# A helical minibinder against a GNAT toxin

The starting design was a 64-residue minibinder that lay against its target with two helices and the loop between them. The target was a GNAT acetyltransferase toxin component from Bifidobacteriaceae, possibly one domain of the full protein.

Target sequence: MNEFLPPRRLEENDDIAGFESGLPVVDDWLHNRGLRAQRNGTAVVYASWEKNGPLAGFYTLGAYSVSRDEISGGWMRRNAPKRVPVILLGMLGVDIRYQRSGIGKHLLRDAILRASSAASVIGAKALIVEPAGGSDPFYRKYGFQEIPGTGYLYVKLER

Starting binder: SDEEIARAINFLIDLLDMGPKKGRDTTIEFVETALEKTKDEKDPEIIRLRKELKKKLKEYKAAN

The two are predicted to dock like this:
């Protein structure tokens, strides 16, 4: 059984060269843009290693907002300002060697915990994601719901 | 809880260290909200983290 270390912020000297999720957009982003995006303030990258092994997976978080006018209804629109402040789960990737090993759930739980902790002191309404590569069922399995009128899924952060 | 507050402030420091260009206004809003909501906290670690957060916000605004 694989043991995965807690996700931590990606660092400049981390060995990520061998990471391959099998989704070109995810792989290209991590290898060519991930550290640059972190340096340039586009996203914070959190990564998890297999104990004594290679990079197993990562996710990103960033500050974002959704236009109220793009939301056709539901909880997300209720009492919302013109720009609804949210935390964006920008990307979540799992190395092909560790798919079906629970690392995706491990990463998502950490992202939700980190976002939920932040919500106690910031005005973020939700953690949102735009699913890619057929990942919609994964997020829905773990409680994410559609934001009506958008391509985003969300979990509540506001009580 | 003090643990949740510390985790939240550390997350905001992470955003300011690497803060998204696209999300600049929202990042500033989150940080300013957090500073207001935590102004009466007395835990020494939170007080230290709030000082670091203020410093990072000032640097973030000046650099961008």
């Amino acid at each position: 059984m694989n043991e995965f270390l807690p996700p931590r912020r990606l660092e400049e000297n981390d060995d990520i060269a061998g990471f391959e999720s099998g989704l070109p957009v995810v792989d290209d982003w991590l290898h060519n843009r991930g550290l640059r995006a972190q340096r340039n303030g586009t996203a914070v990258v959190y990564a998890s290693w297999e104990k004594n092994g290679p990079l197993a997976g990562f996710y990103t978080l960033g500050a974002y907002s959704v236009s109220r006018d793009e939301i056709s209804g539901g909880w997300m629109r209720r009492n919302a300002p013109k720009r609804v402040p949210v935390i964006l789960l920008g990307m979540l990737g799992v190395d092909i060697r560790y798919q079906r090993s629970g690392i995706g759930k491990h990463l998502l739980r950490d992202a939700i915990l980190r976002a939920s902790s932040a919500a106690s002191v910031i005005g973020a309404k939700a953690l949102i994601v735009e699913p890619a590569g057929g990942s919609d069922p994964f997020y829905r399995k773990y409680g994410f719901q559609e934001i009506p009128g958008t391509g985003y899924l969300y979990v509540k952060l506001e009580r | 809880s003090d643990e949740e507050i510390a985790r939240a402030i550390n997350f905001l420091i992470d955003l300011l260290d690497m803060g998204p260009k696209k999300g600049r206004d929202t990042t500033i809003e989150f940080v300013e909200t957090a500073l207001e909501k935590t102004k009466d906290e007395k835990d020494p670690e939170i007080i230290r983290l709030r000082k670091e957060l203020k410093k990072k916000l000032k640097e973030y605004k000046a650099a961008n």

On binder helix 1, F11 sat among target L61, I87, R114 and A118, while R7 hydrogen-bonded to target S117. Further along, D14 and D17 formed salt bridges with target R9. The binder's loop passed target G41 and T42. On helix 2, F30 rested on a largely nonpolar target patch made of A63, P85, V86, I122 and A124.

All structures here were computed, and every statement about binding is a prediction drawn from a modelled interface, with nothing measured. Each mutant was made from the running best and compared with it.

## The two helices and their target patches

The first mutant combined G to M at position 23, T to I at position 27 and F to W at position 30, and it ranked better. M23 lay against target A63 and Y64, where glycine had only grazed A63, and I27 also settled on A63. W30 kept the phenylalanine's contacts and reached target I87 as well. More nonpolar surface on a nonpolar patch probably helped, though no single replacement could be credited. This mutant became the running best.

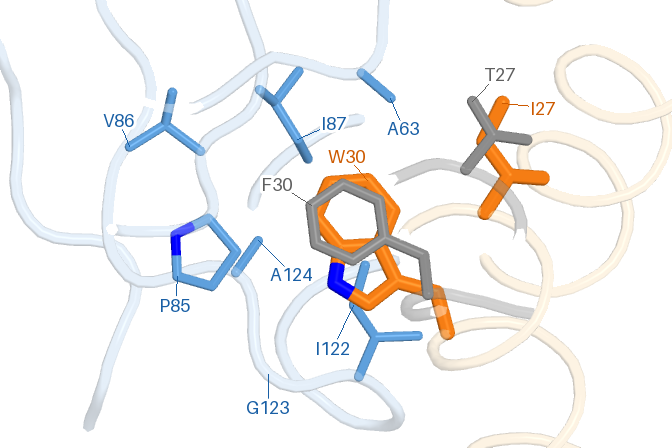
F30W and T27I near target A63, P85, I87 and I122, with old side chains in gray, new ones in orange and target residues in blue. Throughout, dashed lines are the polar contacts of just the one model drawn; only those that persist from model to model count as bonds in the text.

Changing L to K at position 12, M to Q at position 18 and W to L at position 30 made the modelled interaction far weaker. The mutant could not be placed reliably on the target. Binder L12 had touched target I122, M18 had lain against R9, Q38 and V44, and W30 had covered its broad patch. Two nonpolar side chains turned polar and a third shrank, so any of them could have been responsible.

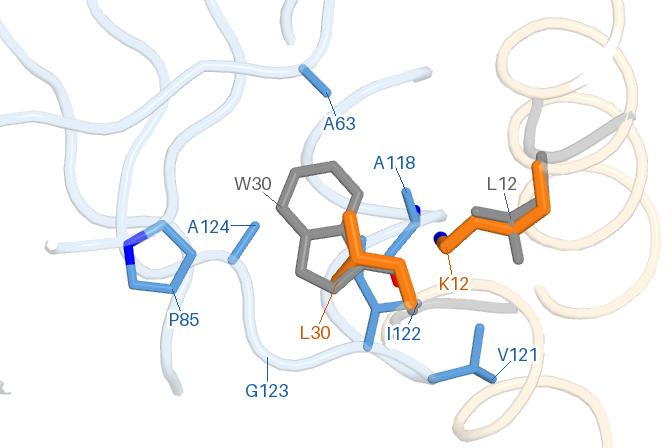
W30L and L12K laid onto the earlier pose, near target A63, P85, V121 and I122.

N to Q at position 64 was predicted to be harmless, but brought no gain and was not kept. Neither amide made a lasting target contact from this end of the binder.

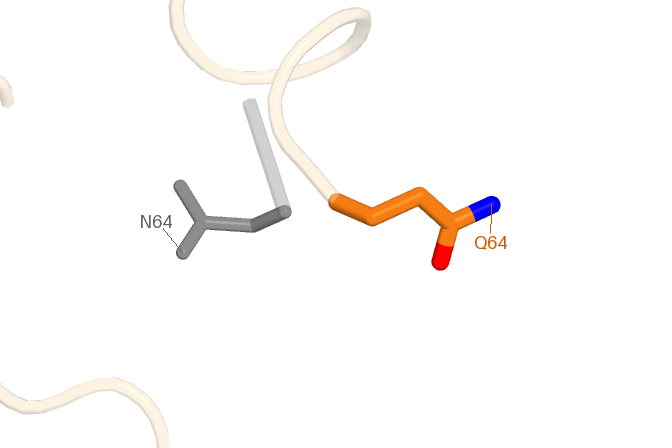
N64Q, with no target residue close enough to be drawn.

With R to V at position 7, L to H at position 12 and M to I at position 23, the design ranked far worse. No dependable binding arrangement emerged. Valine could not reproduce the hydrogen bond from R7 to target S117, histidine put a polar ring where leucine had met target I122, and isoleucine had less reach than methionine toward target A63 and Y64. Their effects could not be separated.

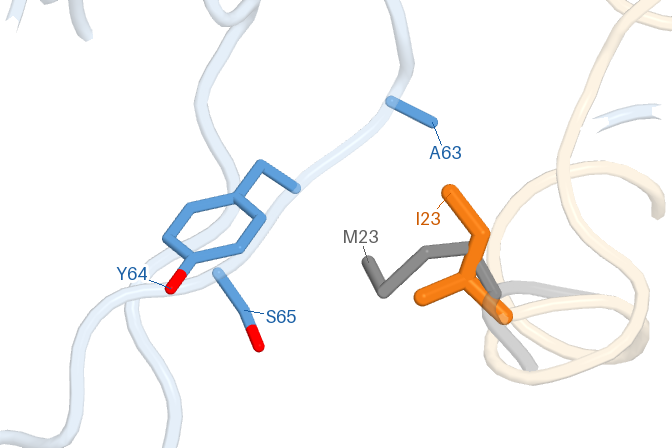
M23I laid onto the earlier pose, beside target A63, Y64 and S65.

L to M at position 15 was expected to reduce affinity. Leucine had rested on target G62, and methionine extended to A63 as well, but binder W30 lost its contact with target P85. The longer side chain may have disturbed the neighbouring packing, a reminder that an added contact can carry a cost elsewhere.

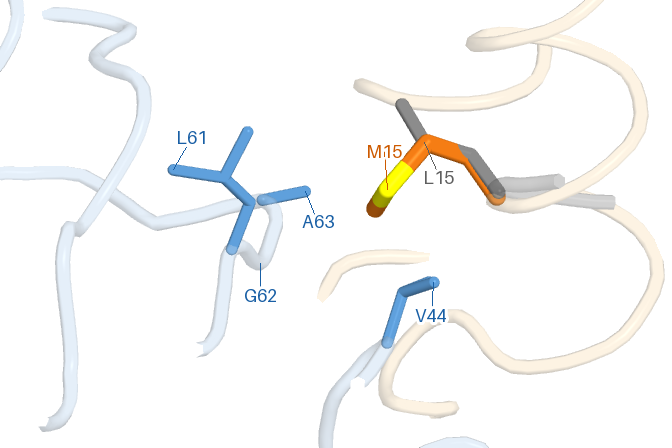
L15M beside target V44, L61, G62 and A63.

The modelled interaction became far stronger with T to Q at position 26. Threonine had scarcely reached target P85, whereas glutamine lay against it and hydrogen-bonded to the backbone of target Y64. Its extra length apparently brought a polar group within reach of a backbone partner while adding packing. Q26 joined the running best.

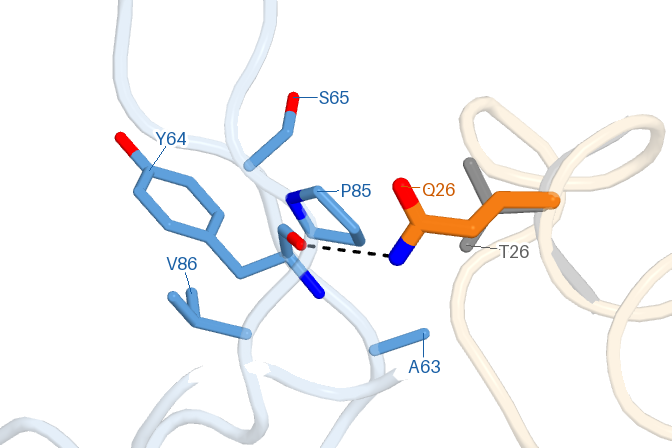
T26Q among target A63, Y64, S65 and P85.

A mutant with F to L at position 11, L to F at position 15 and Q to L at position 26 ranked about the same. Of the phenylalanine's target partners, L11 kept only R114, and L26 stayed on target P85 but gave up the hydrogen bond. Meanwhile F15 spread beyond target G62 to V44 and L61, and binder A8 met target A118. These gains may have offset the losses, with the new ring taking over L61 from the old one. The running best was unchanged.

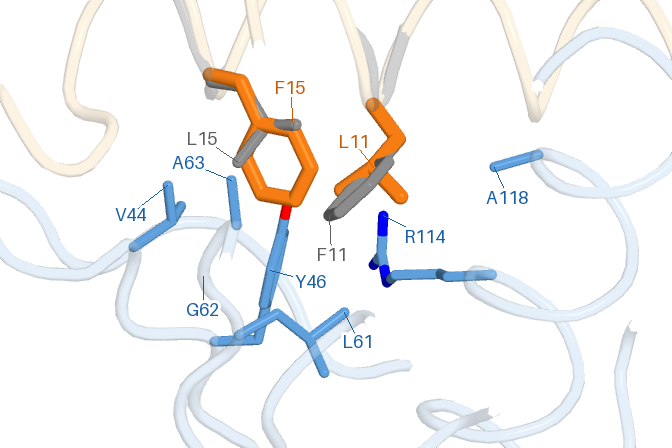
F11L and L15F near target V44, L61, G62 and R114.

## The connecting loop and the adjoining helix

G to R at position 19 was predicted to be helpful. The contacts did little to explain why: glycine had brushed target G41, T42 and V44, and arginine brushed only G41. Binder M23 did gain a contact with target S65, so the effect may have come indirectly through the shape of the loop. R19 was carried forward.

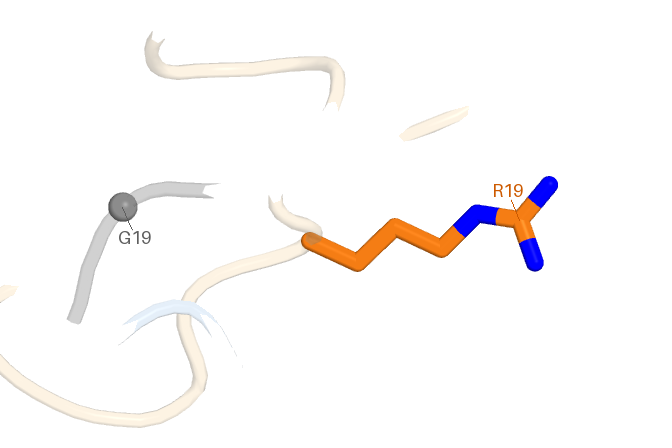
G19R with the old binder laid onto the new pose and no target residue close enough to be drawn.

D to V at position 14 was expected to reduce affinity sharply, and left the binder without a credible pose. The aspartate had formed a salt bridge with target R9, hydrogen-bonded to Y46 and touched V44. Valine offered neither a charge nor a hydrogen-bonding group, and probably left those polar partners unsatisfied.

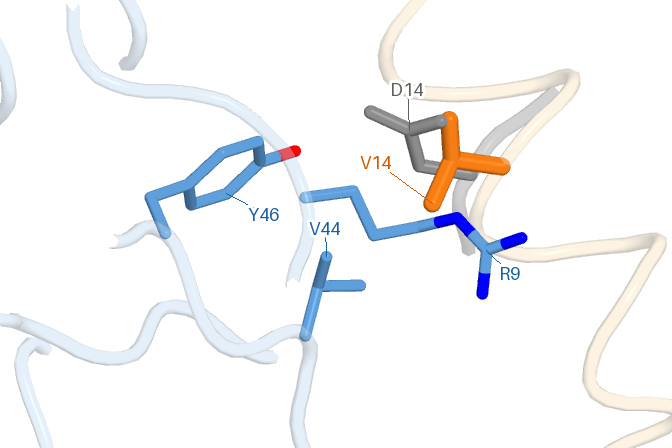
D14V beside target R9, V44 and Y46.

Together, D to W at position 17, M to L at position 18 and Q to I at position 26 weakened the modelled interaction. W17 still lay against target R9, but the salt bridge was gone. L18 kept target V44 and traded Q38 for A43. I26 lost the hydrogen bond to target Y64 and only skimmed the surface, while binder M23 slipped off target S65. The lost polar interactions were plausible causes, although neither was tested alone.

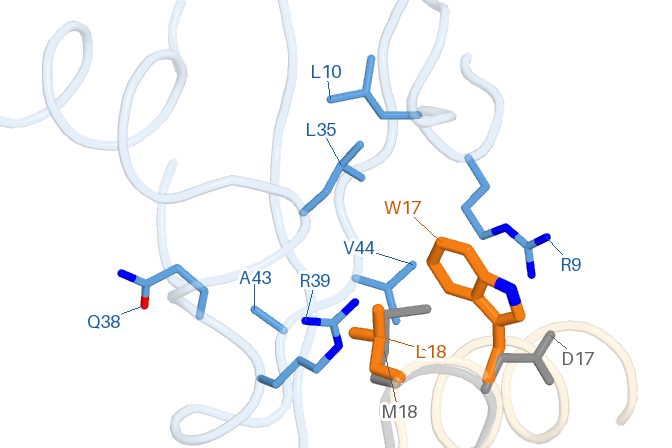
M18L and D17W near target R9, Q38, A43 and V44.

The combination of A to V at position 8, D to N at position 14 and L to F at position 15 ranked far worse. Its position on the target was uncertain. Asparagine kept the aspartate's shape but lacked the charge for pairing with target R9, making it a likely contributor. The added bulk at position 8, against target S117, or at position 15, against V44, could also have mattered, although F15 had been tolerated in another combination.

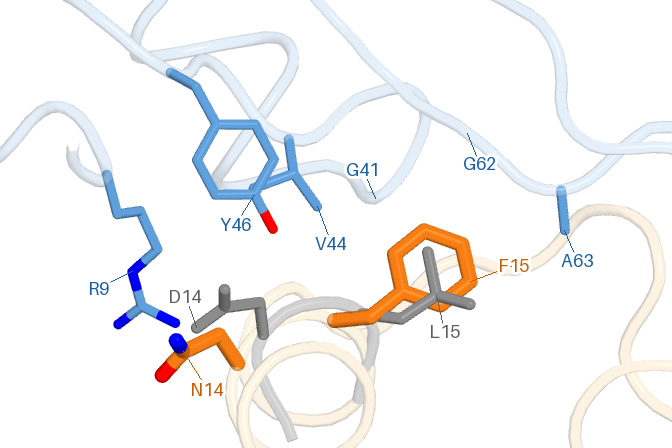
D14N and L15F laid onto the earlier pose, near target R9, V44, Y46 and G62.

## Helix 1 and the neighbouring loop

R to K at position 7 was predicted to be harmful. Arginine had lain along target L113, R114 and S117, hydrogen-bonding to the serine. Lysine still touched L113 and S117, but lost that bond and placed its positive charge close to R114. Keeping the charge was not enough, which suggested that arginine's reach and broad hydrogen-bonding tip mattered here.

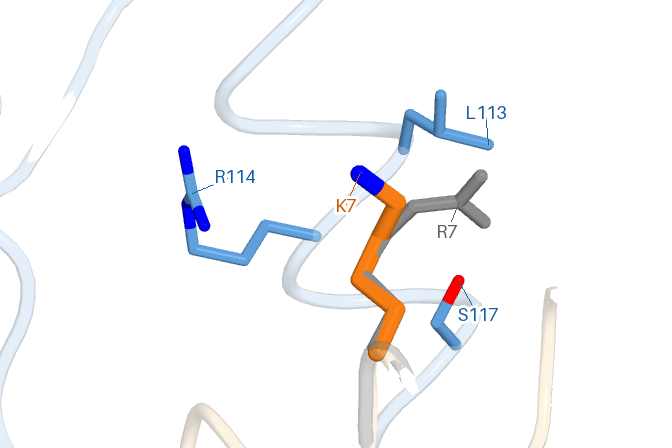
R7K beside target L113, R114 and S117.

The modelled interaction grew much weaker with F to Q at position 11, I to W at position 13 and M to T at position 18. No convincing complex was obtained. Glutamine put a polar amide where the ring had nestled among target L61, I87, R114 and A118, and threonine shortened the side chain that had met Q38 and V44. Binder I13 had hardly touched the target, so the first and last replacements were the more obvious suspects, though none was isolated.

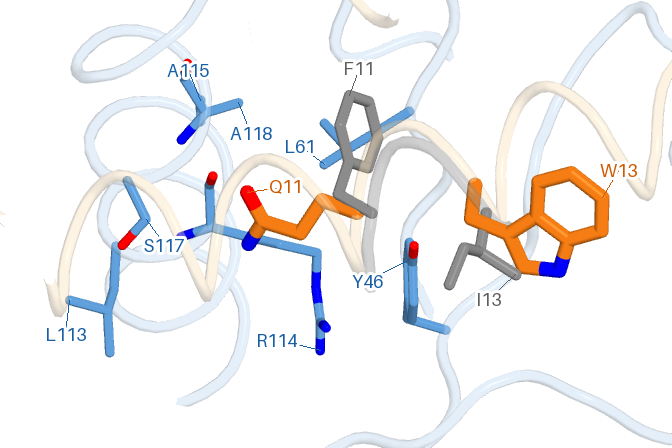
F11Q and I13W laid onto the earlier pose, near target L61, R114 and A118.

M to L at position 23 left the expected affinity about the same and was not adopted. Leucine retained target A63 and Y64 but missed S65, suggesting that this last contact contributed little.

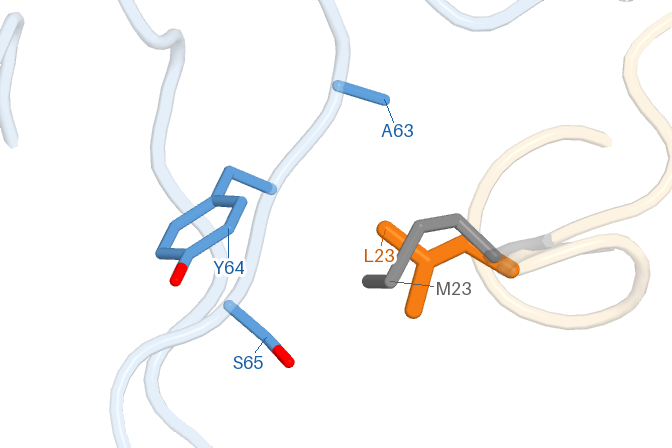
M23L beside target A63, Y64 and S65.

Introducing E to L at position 4, M to K at position 18 and P to A at position 20 was predicted to be very harmful. The model found no trustworthy placement. Binder E4 had touched target S117, M18 had rested on Q38 and V44, and P20 on G41. A charge beside the target's valine and a loop loosened by the loss of proline were both possible explanations.

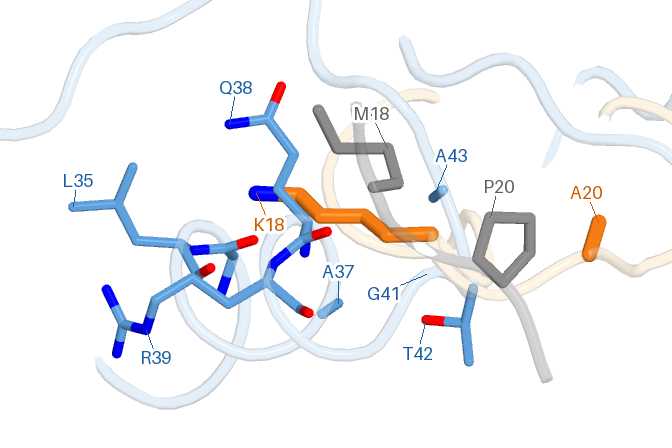
M18K and P20A laid onto the earlier pose, near target Q38, G41, T42 and A43.

D to L at position 14 ranked far worse, again with no reliable pose. Leucine is branched like aspartate but cannot make its salt bridge to target R9 or its hydrogen bond to Y46. Taken with the valine mutant, this indicated that nonpolar packing was a poor substitute for the carboxylate.

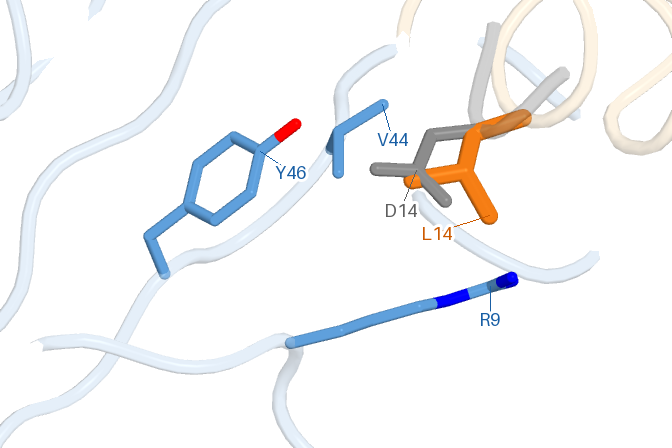
D14L beside target R9, V44 and Y46.

R to N at position 19 made no real difference to the modelled interaction, so arginine stayed. It had only grazed target G41, and asparagine only grazed N40. The earlier gain at this position may therefore have come from removing a flexible glycine, with positive charge playing little part.

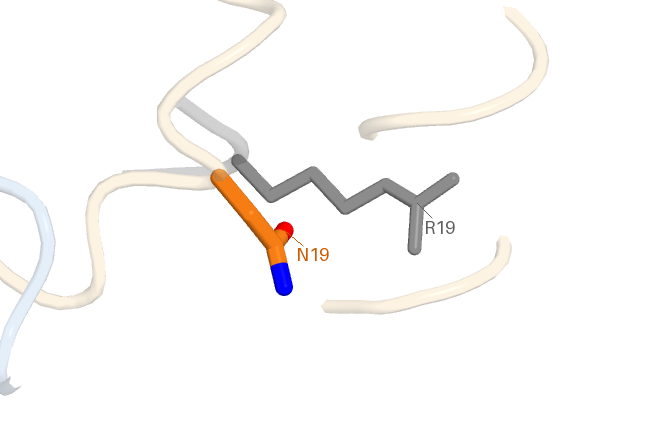
R19N, with no target residue close enough to be drawn.

A mutant carrying R to F at position 7, L to H at position 15 and M to R at position 23 was expected to reduce affinity greatly. It could not be positioned with confidence. Phenylalanine could not supply the hydrogen bond to target S117, histidine brought polarity to the contact with V44, and arginine introduced a charge by A63 and Y64. Any or all of these could have contributed.

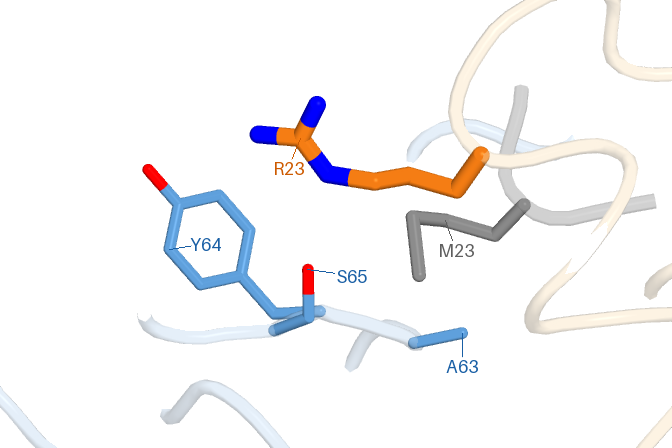
M23R beside target A63, Y64 and S65.

M to W at position 23 ranked about level with the running best and was not kept. Tryptophan preserved the packing on target A63, Y64 and S65 and added a hydrogen bond to the A63 backbone. The site evidently had room for a large ring, but the extra bond brought no predicted benefit.

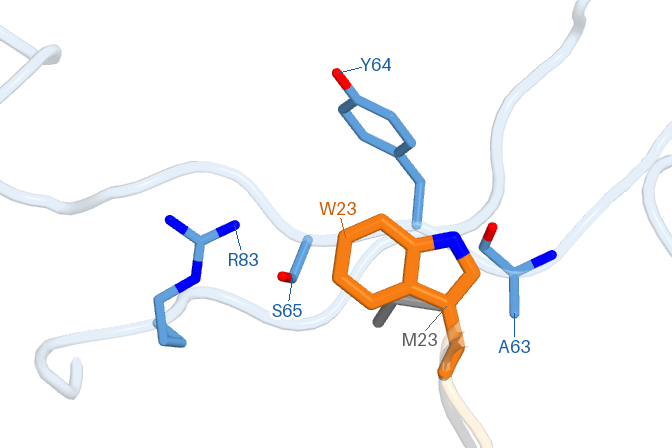
M23W near target A63, Y64, S65 and R83.

## The whole interface

The best design overall carried R19, M23, Q26, I27 and W30. It ranked far better than the starting design, and its interface was predicted with confidence.

Final binder: SDEEIARAINFLIDLLDMRPKKMRDQIIEWVETALEKTKDEKDPEIIRLRKELKKKLKEYKAAN

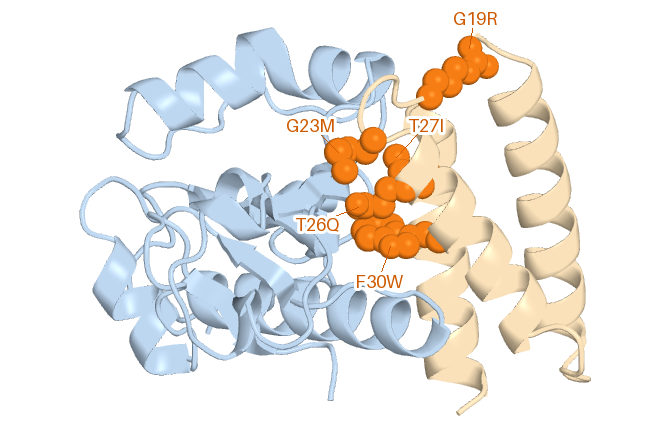
The final complex, with the target in pale blue, the binder in pale orange and side chains that differ from the start as orange spheres.

The predictions favored a binder that combined nonpolar packing with a few well-placed polar groups. The clearest of these were aspartate at position 14, facing target R9 and Y46; arginine at 7, reaching S117; and glutamine at 26, meeting the Y64 backbone and P85. D17 supplied a second salt bridge to target R9, but was never tested alone.

Around them, the favored design placed W30 on the target patch from A63 to I122, I27 on A63, F11 by L61 and I87, L12 on I122, and L15 and M18 on V44. Most of these were changed only in combination, so their individual importance remained uncertain. The binder's loop was more forgiving: methionine, leucine and tryptophan served about equally at 23, as did arginine and asparagine at 19.

The predictions argued against nonpolar residues at position 14, lysine at 7, methionine at 15 and glycine at 19. With less certainty, they also argued against polar or charged side chains at the packing positions 11, 12, 15 and 18.